# Substitutions in a minibinder against a Phytophthora NAM-associated domain

The starting design is a 65-residue minibinder that meets its target with two helices. The target is a No apical meristem-associated C-terminal domain-containing protein from Phytophthora, possibly just one domain of it. All structures and outcomes here are computed, and none has been tested by experiment.

Target: MSKSRGPNFQLDEDKALCQAWLNTSGDGGTGTNQTGDDFYKRVKATFDEELRENDKWVAERNYRPLSNRLSTISHDVSKFVACHAKVSALEPSGCTQTDIEHQAIELYESVKKNGNFRFLQCWYILKDAPKWGAWHARKEAKQTQKTKTSRKNIFSTTR

Starting binder: MSNEEIREILNEIRRSLDLALFLISRALNKTGPDEFPEVRKSLKSMDRSLTKMYYAAIRAIKEVQ

A model of the two together, with the target as the first chain:
């Protein structure tokens, strides 16, 4: 039976997942390039500990839902990063530090397909981590290779 | 007021709550665990309260048809 999904991920769970990924990635490997199951089992252990220690436990999450959720987070955060870069280029002097983030969220959400941006806190955790940047670039390169045979460029940065 | 108009207002409330949570995260990240201990305690308390309000805003948005 394939009904393995728990309730919708909460903000505290998404934050804990991003932090657990960063902590586990520091163990001498890239995230998805080690054996994926073993890596995400370690991510799960840190994720569970973080939530329980902060009294924020919601539901049991196996390591595969955590892997899937992180992929969703990474994809949407990448779209937000592009929005943030566009707004930063247009908002020179006079903007407060949060005006750029506010306008980037609005730009992201102005694209009907995107819906609401759900991962601002995740972006904050991930944005300065070189490990996340490198891991994401490799995932994007692999995905671009696969989607070129389908000739769908709607969500691709290919030419 | 149209559904689109109330949804826009609720989304601005949601975005404002998210940005407040972002600022709390920055303040905690930029302070060491021994710096400003009473302020950090307050920031953690605000984080819990604002997180509840953030979910209330999301729920309100879903209730707009």
């Amino acid at each position: 039976m394939s009904k393995s999904r728990g309730p919708n991920f909460q903000l505290d769970e998404d934050k804990a997942l991003c932090q657990a990924w960063l902590n586990t990635s520091g163990d001498g490997g890239t995230g998805t390039n080690q054996t994926g199951d073993d890596f995400y089992k370690r991510v799960k252990a840190t994720f569970d500990e973080e939530l329980r220690e902060n009294d924020k436990w919601v539901a049991e999450r196996n390591y595969r839902p955590l892997s899937n959720r992180l992929s969703t987070i990474s994809h949407d955060v990448s779209k937000f990063v592009a929005c943030h870069a566009k707004v930063s280029a247009l908002e020179p002097s006079g903007c407060t530090q949060t005006d750029i983030e506010h306008q980037a969220i609005e730009l992201y959400e102005s694209v009907k397909k995107n819906g609401n941006f759900r991962f601002l806190q995740c972006w904050y955790i991930l944005k300065d981590a070189p490990k996340w940047g490198a891991w994401h670039a490799r995932k994007e390169a692999k995905q671009t290779q696969k989607t070129k045979t389908s000739r769908k460029n709607i969500f691709s940065t290919t030419r | 007021m149209s559904n689109e108009e109330i949804r826009e207002i609720l989304n601005e409330i949601r975005r404002s709550l998210d940005l407040a949570l972002f600022l709390i995260s920055r303040a905690l990240n930029k302070t060491g665990p021994d710096e400003f201990p009473e302020v950090r305690k307050s920031l953690k308390s605000m984080d819990r309260s604002l997180t509840k309000m953030y979910y209330a805003a999301i729920r309100a948005i879903k209730e707009v048809q």

Helix 1 makes most of the contacts. In its middle, L19 and F22 lie against a target surface that includes I105, L120 and Y124. Toward one end, R14 and R15 form salt bridges with target E109, and toward the other, S25 and N29 hydrogen-bond to target Q121 and Y124. Helix 2 rests Y55 on target Q10 and L11.

All substitutions are in the binder. Each mutant is made from the incumbent, the best design so far, and compared with it.

## D18N/R26Q

Both positions are on helix 1. D18 lies against target L120 and makes a backbone hydrogen bond with Q121, while R26 rests on target Q97 and Y124. Computed binding goes down sharply, and the mutant has no reliable pose. Two charges are removed at once, so the loss cannot be assigned to either.

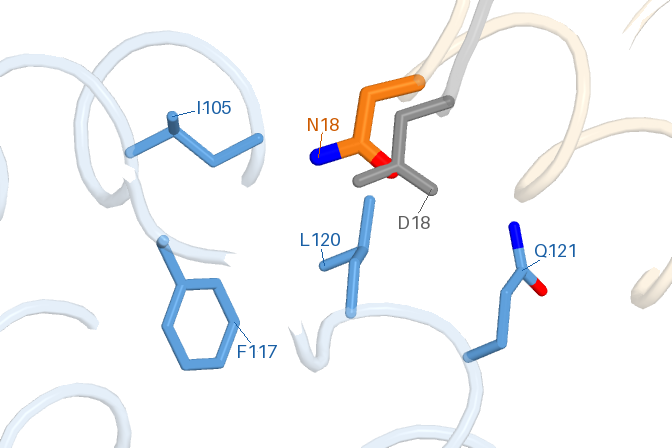
D18N near target L120 and Q121, with the old side chain gray, the new one orange and target residues blue. Each close-up shows one of several predicted models, with close polar atoms joined by dashes; the text follows the consensus of the predictions, so the two can differ.

## L19Q/S25Y

L19 nestles among target E101, H102, I105 and L120, and S25 hydrogen-bonds to target Q121 beside Y124. The pair is predicted to be strongly deleterious, leaving the binder's placement uncertain. A polar amide may suit the greasy site at 19 poorly, or tyrosine may be too bulky at 25.

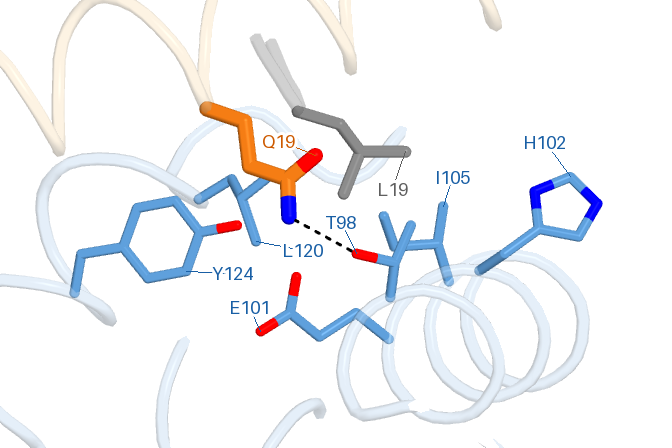
L19Q among target E101, H102, I105 and L120.

## R26N/T51Y

R26 leans on target Q97 and Y124, while T51 on helix 2 only grazes target L11. The predicted effect is neutral, and the incumbent stays.

N26 touches and hydrogen-bonds to target Y124. Y51 lies on target L11 and D12, with hydrogen bonds to both backbones and another to D12. Binder D47 loses its salt bridge with target K56, but also its unfavorable closeness to D12. Gains and losses may cancel.

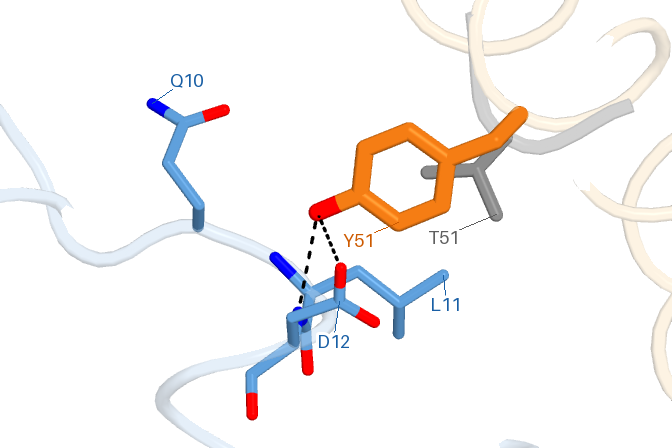
T51Y beside target Q10, L11 and D12.

## R15K/R26K

Binder R15 lies across target I105 and E106 and pairs with E109, while R26 contacts target Q97 and Y124. This mutant is far inferior by the score and has no dependable pose. Lysine keeps the charge but lacks arginine's flat, multiply hydrogen-bonding tip, which could matter at either site.

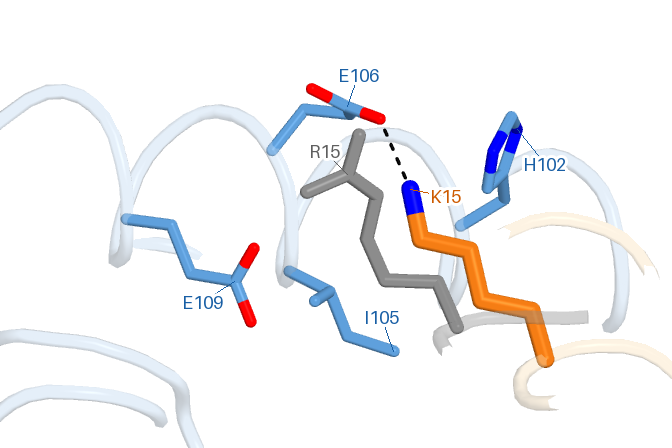
R15K near target I105, E106 and E109.

## R15K/Y55F

The substitution at R15, a partner of target E109, now accompanies one at Y55, which covers target Q10 and L11 and hydrogen-bonds to the L11 backbone. Computed binding falls steeply, with no well-defined complex. Phenylalanine has no hydroxyl for hydrogen bonding, though R15K could equally explain the result.

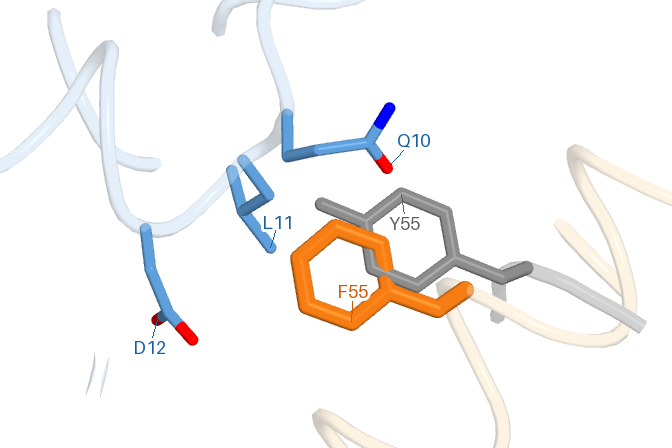
Y55F beside target Q10, L11 and D12.

## R15K/Y54K

Here the arginine on target I105, E106 and E109 is replaced along with Y54, a helix 2 residue that just brushes target R118. The combination is predicted to be highly deleterious, and no pose can be trusted. Suspicion of R15K grows, but a lysine at 54 might also repel R118.

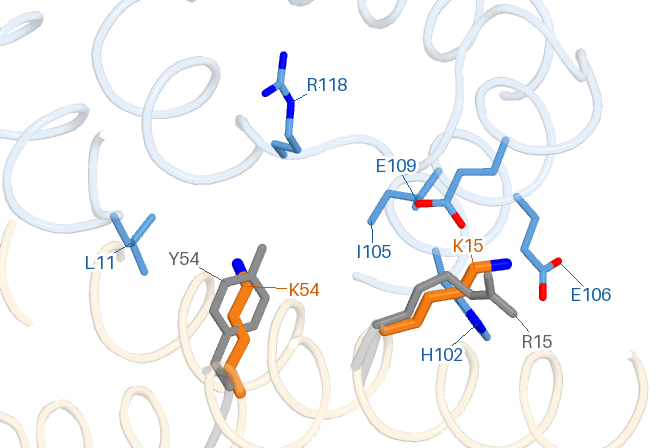
R15K/Y54K with target I105, E106, E109 and R118.

## R15E/F22M

R15 pairs with target E109, and F22 sits against target E101, L120, W123 and Y124. By the score, the mutant is much inferior, and its placement is unresolved. Glutamate at 15 would face the target's acidic E106 and E109, so repulsion is plausible. Flexible methionine may also fit less well than the ring.

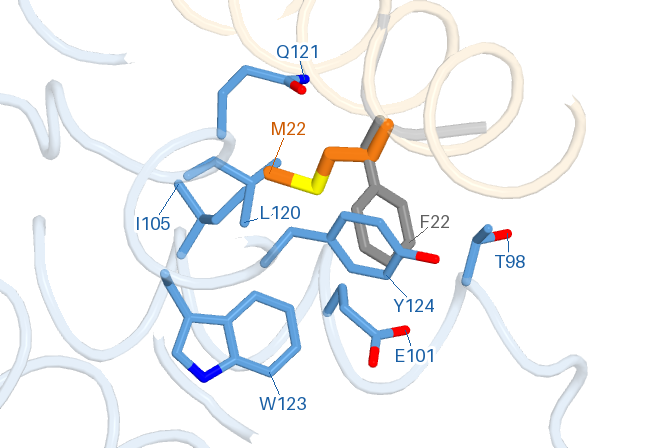
F22M among target E101, L120, W123 and Y124.

## E12N/N29Y

These sites flank the helix 1 contact patch. Binder E12 hydrogen-bonds to target H102 but lies near the like-charged E106, and N29 touches and hydrogen-bonds to target Y124. Computed binding goes down, and the pose is uncertain. Any relief of repulsion may be outweighed by disturbing those hydrogen bonds.

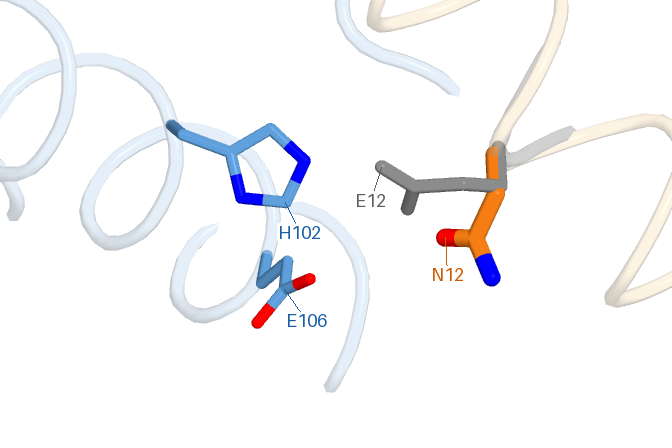
E12N near target H102 and E106.

## D47L/Y54W

On helix 2, D47 bridges to target K56 while sitting near the acidic target D12, and Y54 skims target R118. The prediction is strongly deleterious, with no credible pose. Leucine cannot keep the salt bridge and tryptophan adds bulk, but the original contacts do little to explain so large a loss.

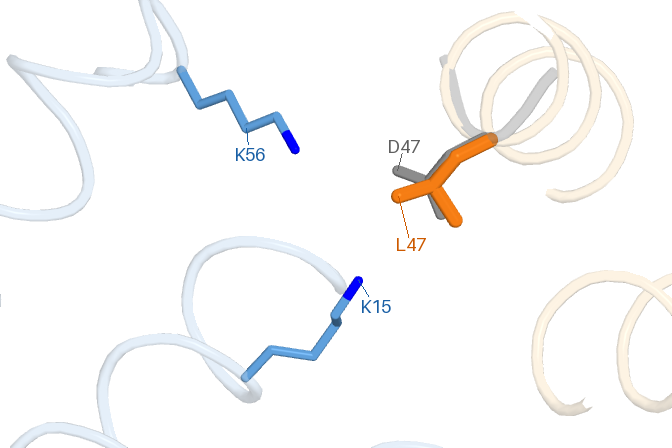
D47L near target K15 and K56.

## N11D/R15K

Binder N11 hydrogen-bonds to target N116, and one turn along, R15 reaches target E109. Computed binding drops heavily, again without a settled pose. Aspartate cannot donate a hydrogen bond as asparagine can. Every mutant containing R15K has fared badly, which suggests a need for arginine, although R15K is never tested alone.

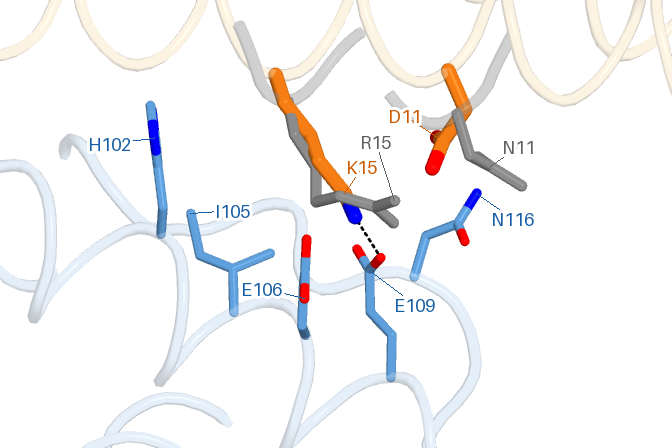
N11D/R15K with target I105, E106, E109 and N116.

## F22L/I58E

F22 contacts target E101, L120, W123 and Y124, whereas I58 on helix 2 has no persistent target contact. Computed binding goes up greatly, and the mutant becomes the incumbent, carrying both substitutions forward.

L22 keeps those neighbors except W123, and E58 lightly touches target R118. Binder R26 gains a salt bridge with target E101, while D47 loses its bridge with target K56. The smaller leucine may let helix 1 seat better, and glutamate may complement R118. Neither can be credited alone.

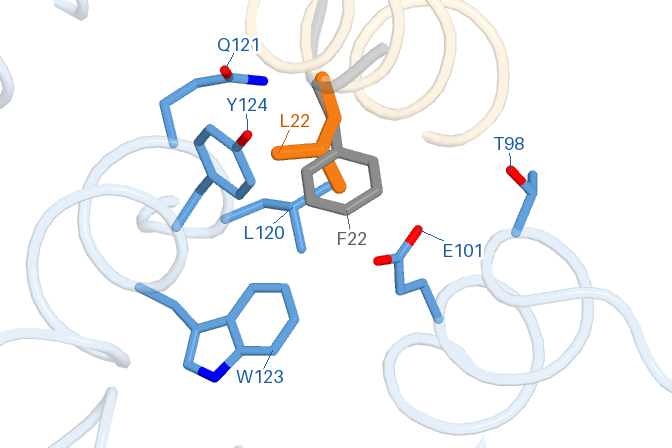
F22L among target E101, L120, W123 and Y124.

## L22M/S25K

In the new incumbent, L22 lies on target E101, L120 and Y124, and S25 also touches Y124. The mutant is far inferior by the score.

M22 keeps those contacts and adds target W123, K25 still touches Y124, and binder R15 slips off target E106. These small shifts hardly explain the drop, though two long, flexible side chains may be costly to hold in place. Reaching W123 evidently does not ensure a gain.

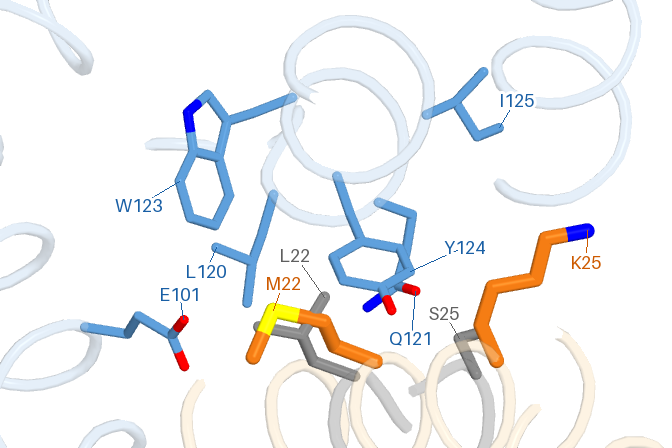
L22M/S25K with target E101, L120, W123 and Y124.

## L22K/R26Q

L22 rests against target E101, L120 and Y124, and R26 now pairs with E101. Together the substitutions are predicted to be severely deleterious, and no reliable complex emerges. Lysine puts a charge against a largely nonpolar patch, a likely penalty even with E101 nearby. The salt bridge from 26 is also given up.

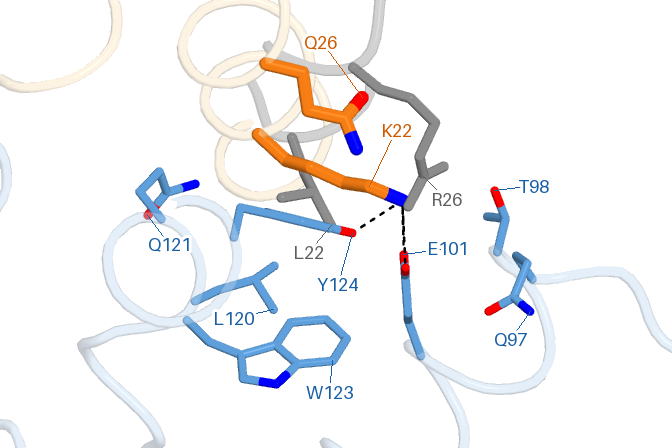
L22K/R26Q with target E101, L120 and Y124.

## S25A/R26S

S25 touches target Y124, and its neighbor R26 bridges to target E101. Computed binding is essentially unchanged, so neither substitution is kept. A25 still meets Y124, while S26 hydrogen-bonds to target Q97. The hydroxyl at 25 and the salt bridge at 26 both appear dispensable in this combination.

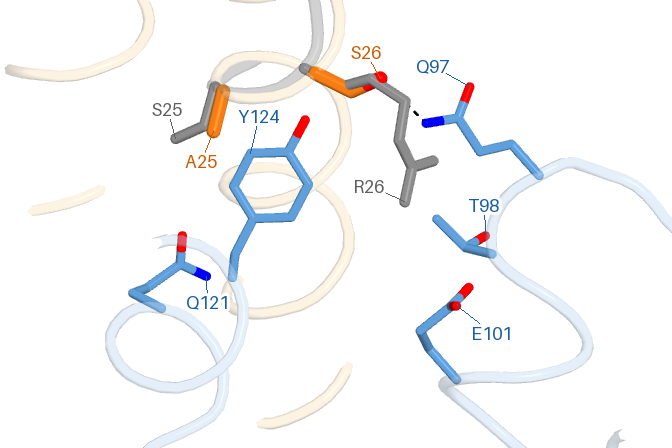
S25A/R26S with target Q97, E101 and Y124.

## L22K/Y55N

This mutant alters both helices: L22 on target E101, L120 and Y124, and Y55 on target Q10 and L11. It is markedly inferior by the score, with an indeterminate pose. A second large loss with L22K fits a preference for a nonpolar residue at 22, though removing the ring at 55 may hurt too.

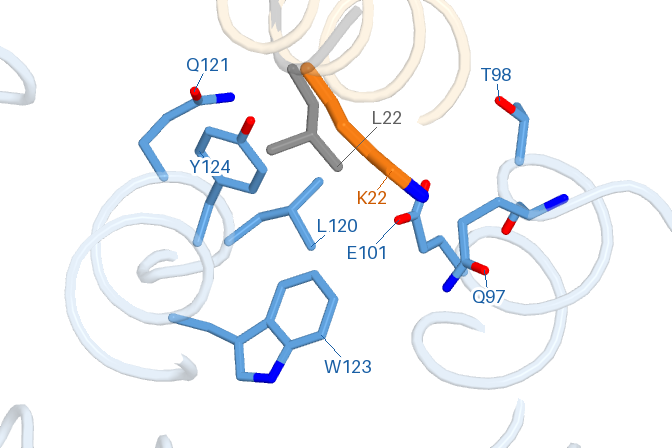
L22K among target E101, L120, W123 and Y124.

## R14K/T51N

R14 pairs with target E109 and lies against N116, while T51 has no lasting target contact. Computed binding goes down a long way.

K14 holds no stable contact, and N51 only brushes target L11 and D12. Binder E12 loses its hydrogen bond to target H102 and moves away from E106, as does binder R15. This pattern suggests that arginine at 14 helps secure this end of helix 1.

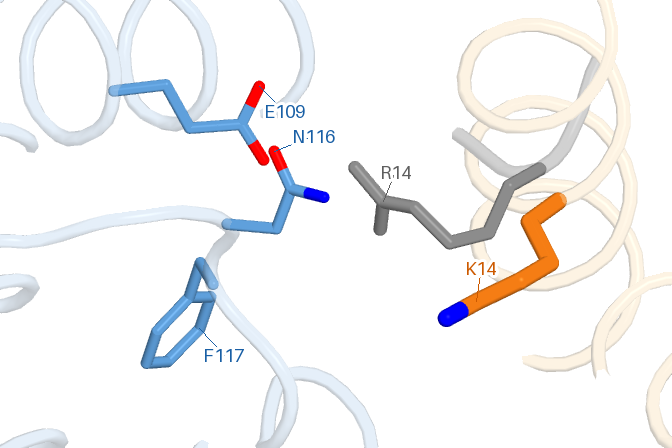
R14K near target E109, N116 and F117.

## D18L/R26Q

D18 lies on target L120 and hydrogen-bonds with Q121, and R26 pairs with target E101. The combination is predicted to be beneficial, and both substitutions pass into the incumbent.

L18 sits against target R118 and L120, and Q26 rests on target Y124. Hydrogen bonds form from binder R14 to target N116 and from binder Y55 to target Q10. Binder Y54 settles on target L11, while S25 leaves target Y124.

Leucine plausibly suits the nonpolar surface of L120 better than aspartate or asparagine, though its effect is not isolated. R26Q is tolerated here, so the earlier losses involving it may owe more to D18N and L22K.

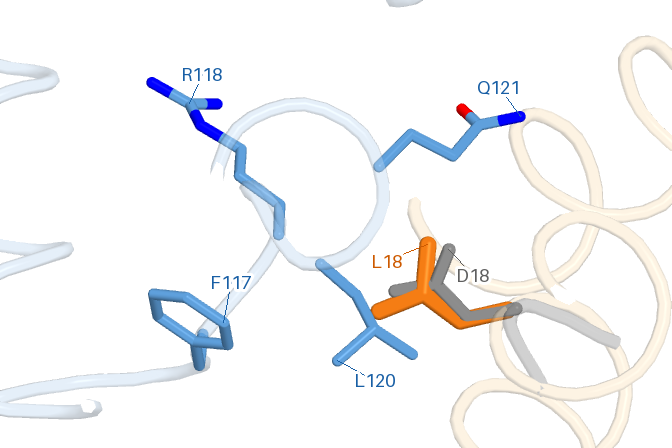
D18L beside target F117, R118, L120 and Q121.

## R48K/E58I

On helix 2, R48 has no regular target contact, and E58 grazes target R118. The mutant is inferior by the score, and the incumbent stays.

The binder adopts a different pose, with K48 still making no lasting contact and I58 just touching target E91. Glutamate at 58 may help orient the binder despite its slight contact, although R48K could also be responsible.

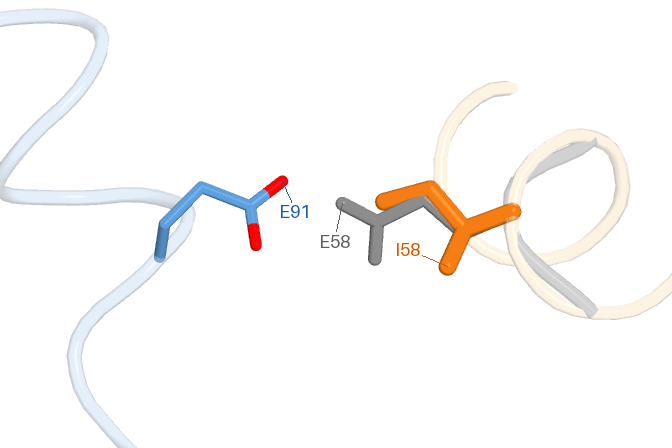
E58I with target E91.

## The resulting design

The best design carries D18L/F22L/R26Q/I58E. Its computed binding is far above that of the starting design, and its interface is predicted with confidence.

Final binder: MSNEEIREILNEIRRSLLLALLLISQALNKTGPDEFPEVRKSLKSMDRSLTKMYYAAERAIKEVQ

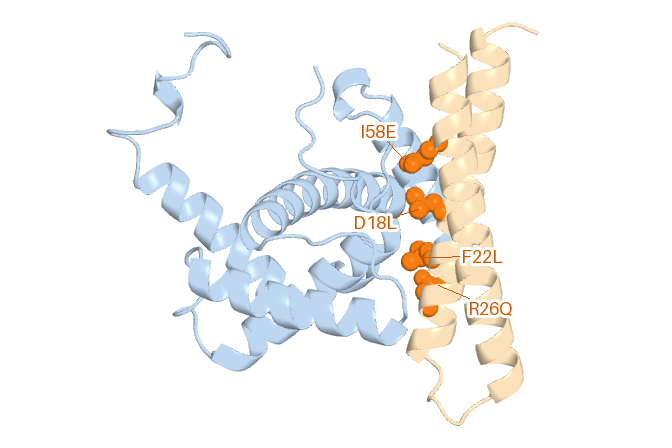
The final complex, with the target pale blue, the binder pale orange and side chains that differ from the start as orange spheres.

## What this target wants from a binder

The predictions favor a nonpolar center on helix 1, with leucines at 18, 19 and 22 all meeting target L120 and together covering I105 and Y124. They also favor arginines at binder 14 and 15, both paired with target E109. Binder N11 and N29 add flanking hydrogen bonds to target N116 and Y124. Position 25 appears to suit a small residue, while 26 accepts several polar ones.

On helix 2, the favored design keeps Y54 on target L11, Y55 on target Q10 and L11, and E58, which may help set the pose.

The predictions discourage lysine at 14 or 15, acid at 15, glutamine at 19, lysine or methionine at 22, bulk at 25, and replacing Y55. Because every substitution comes with a partner, these position-by-position preferences remain inferences.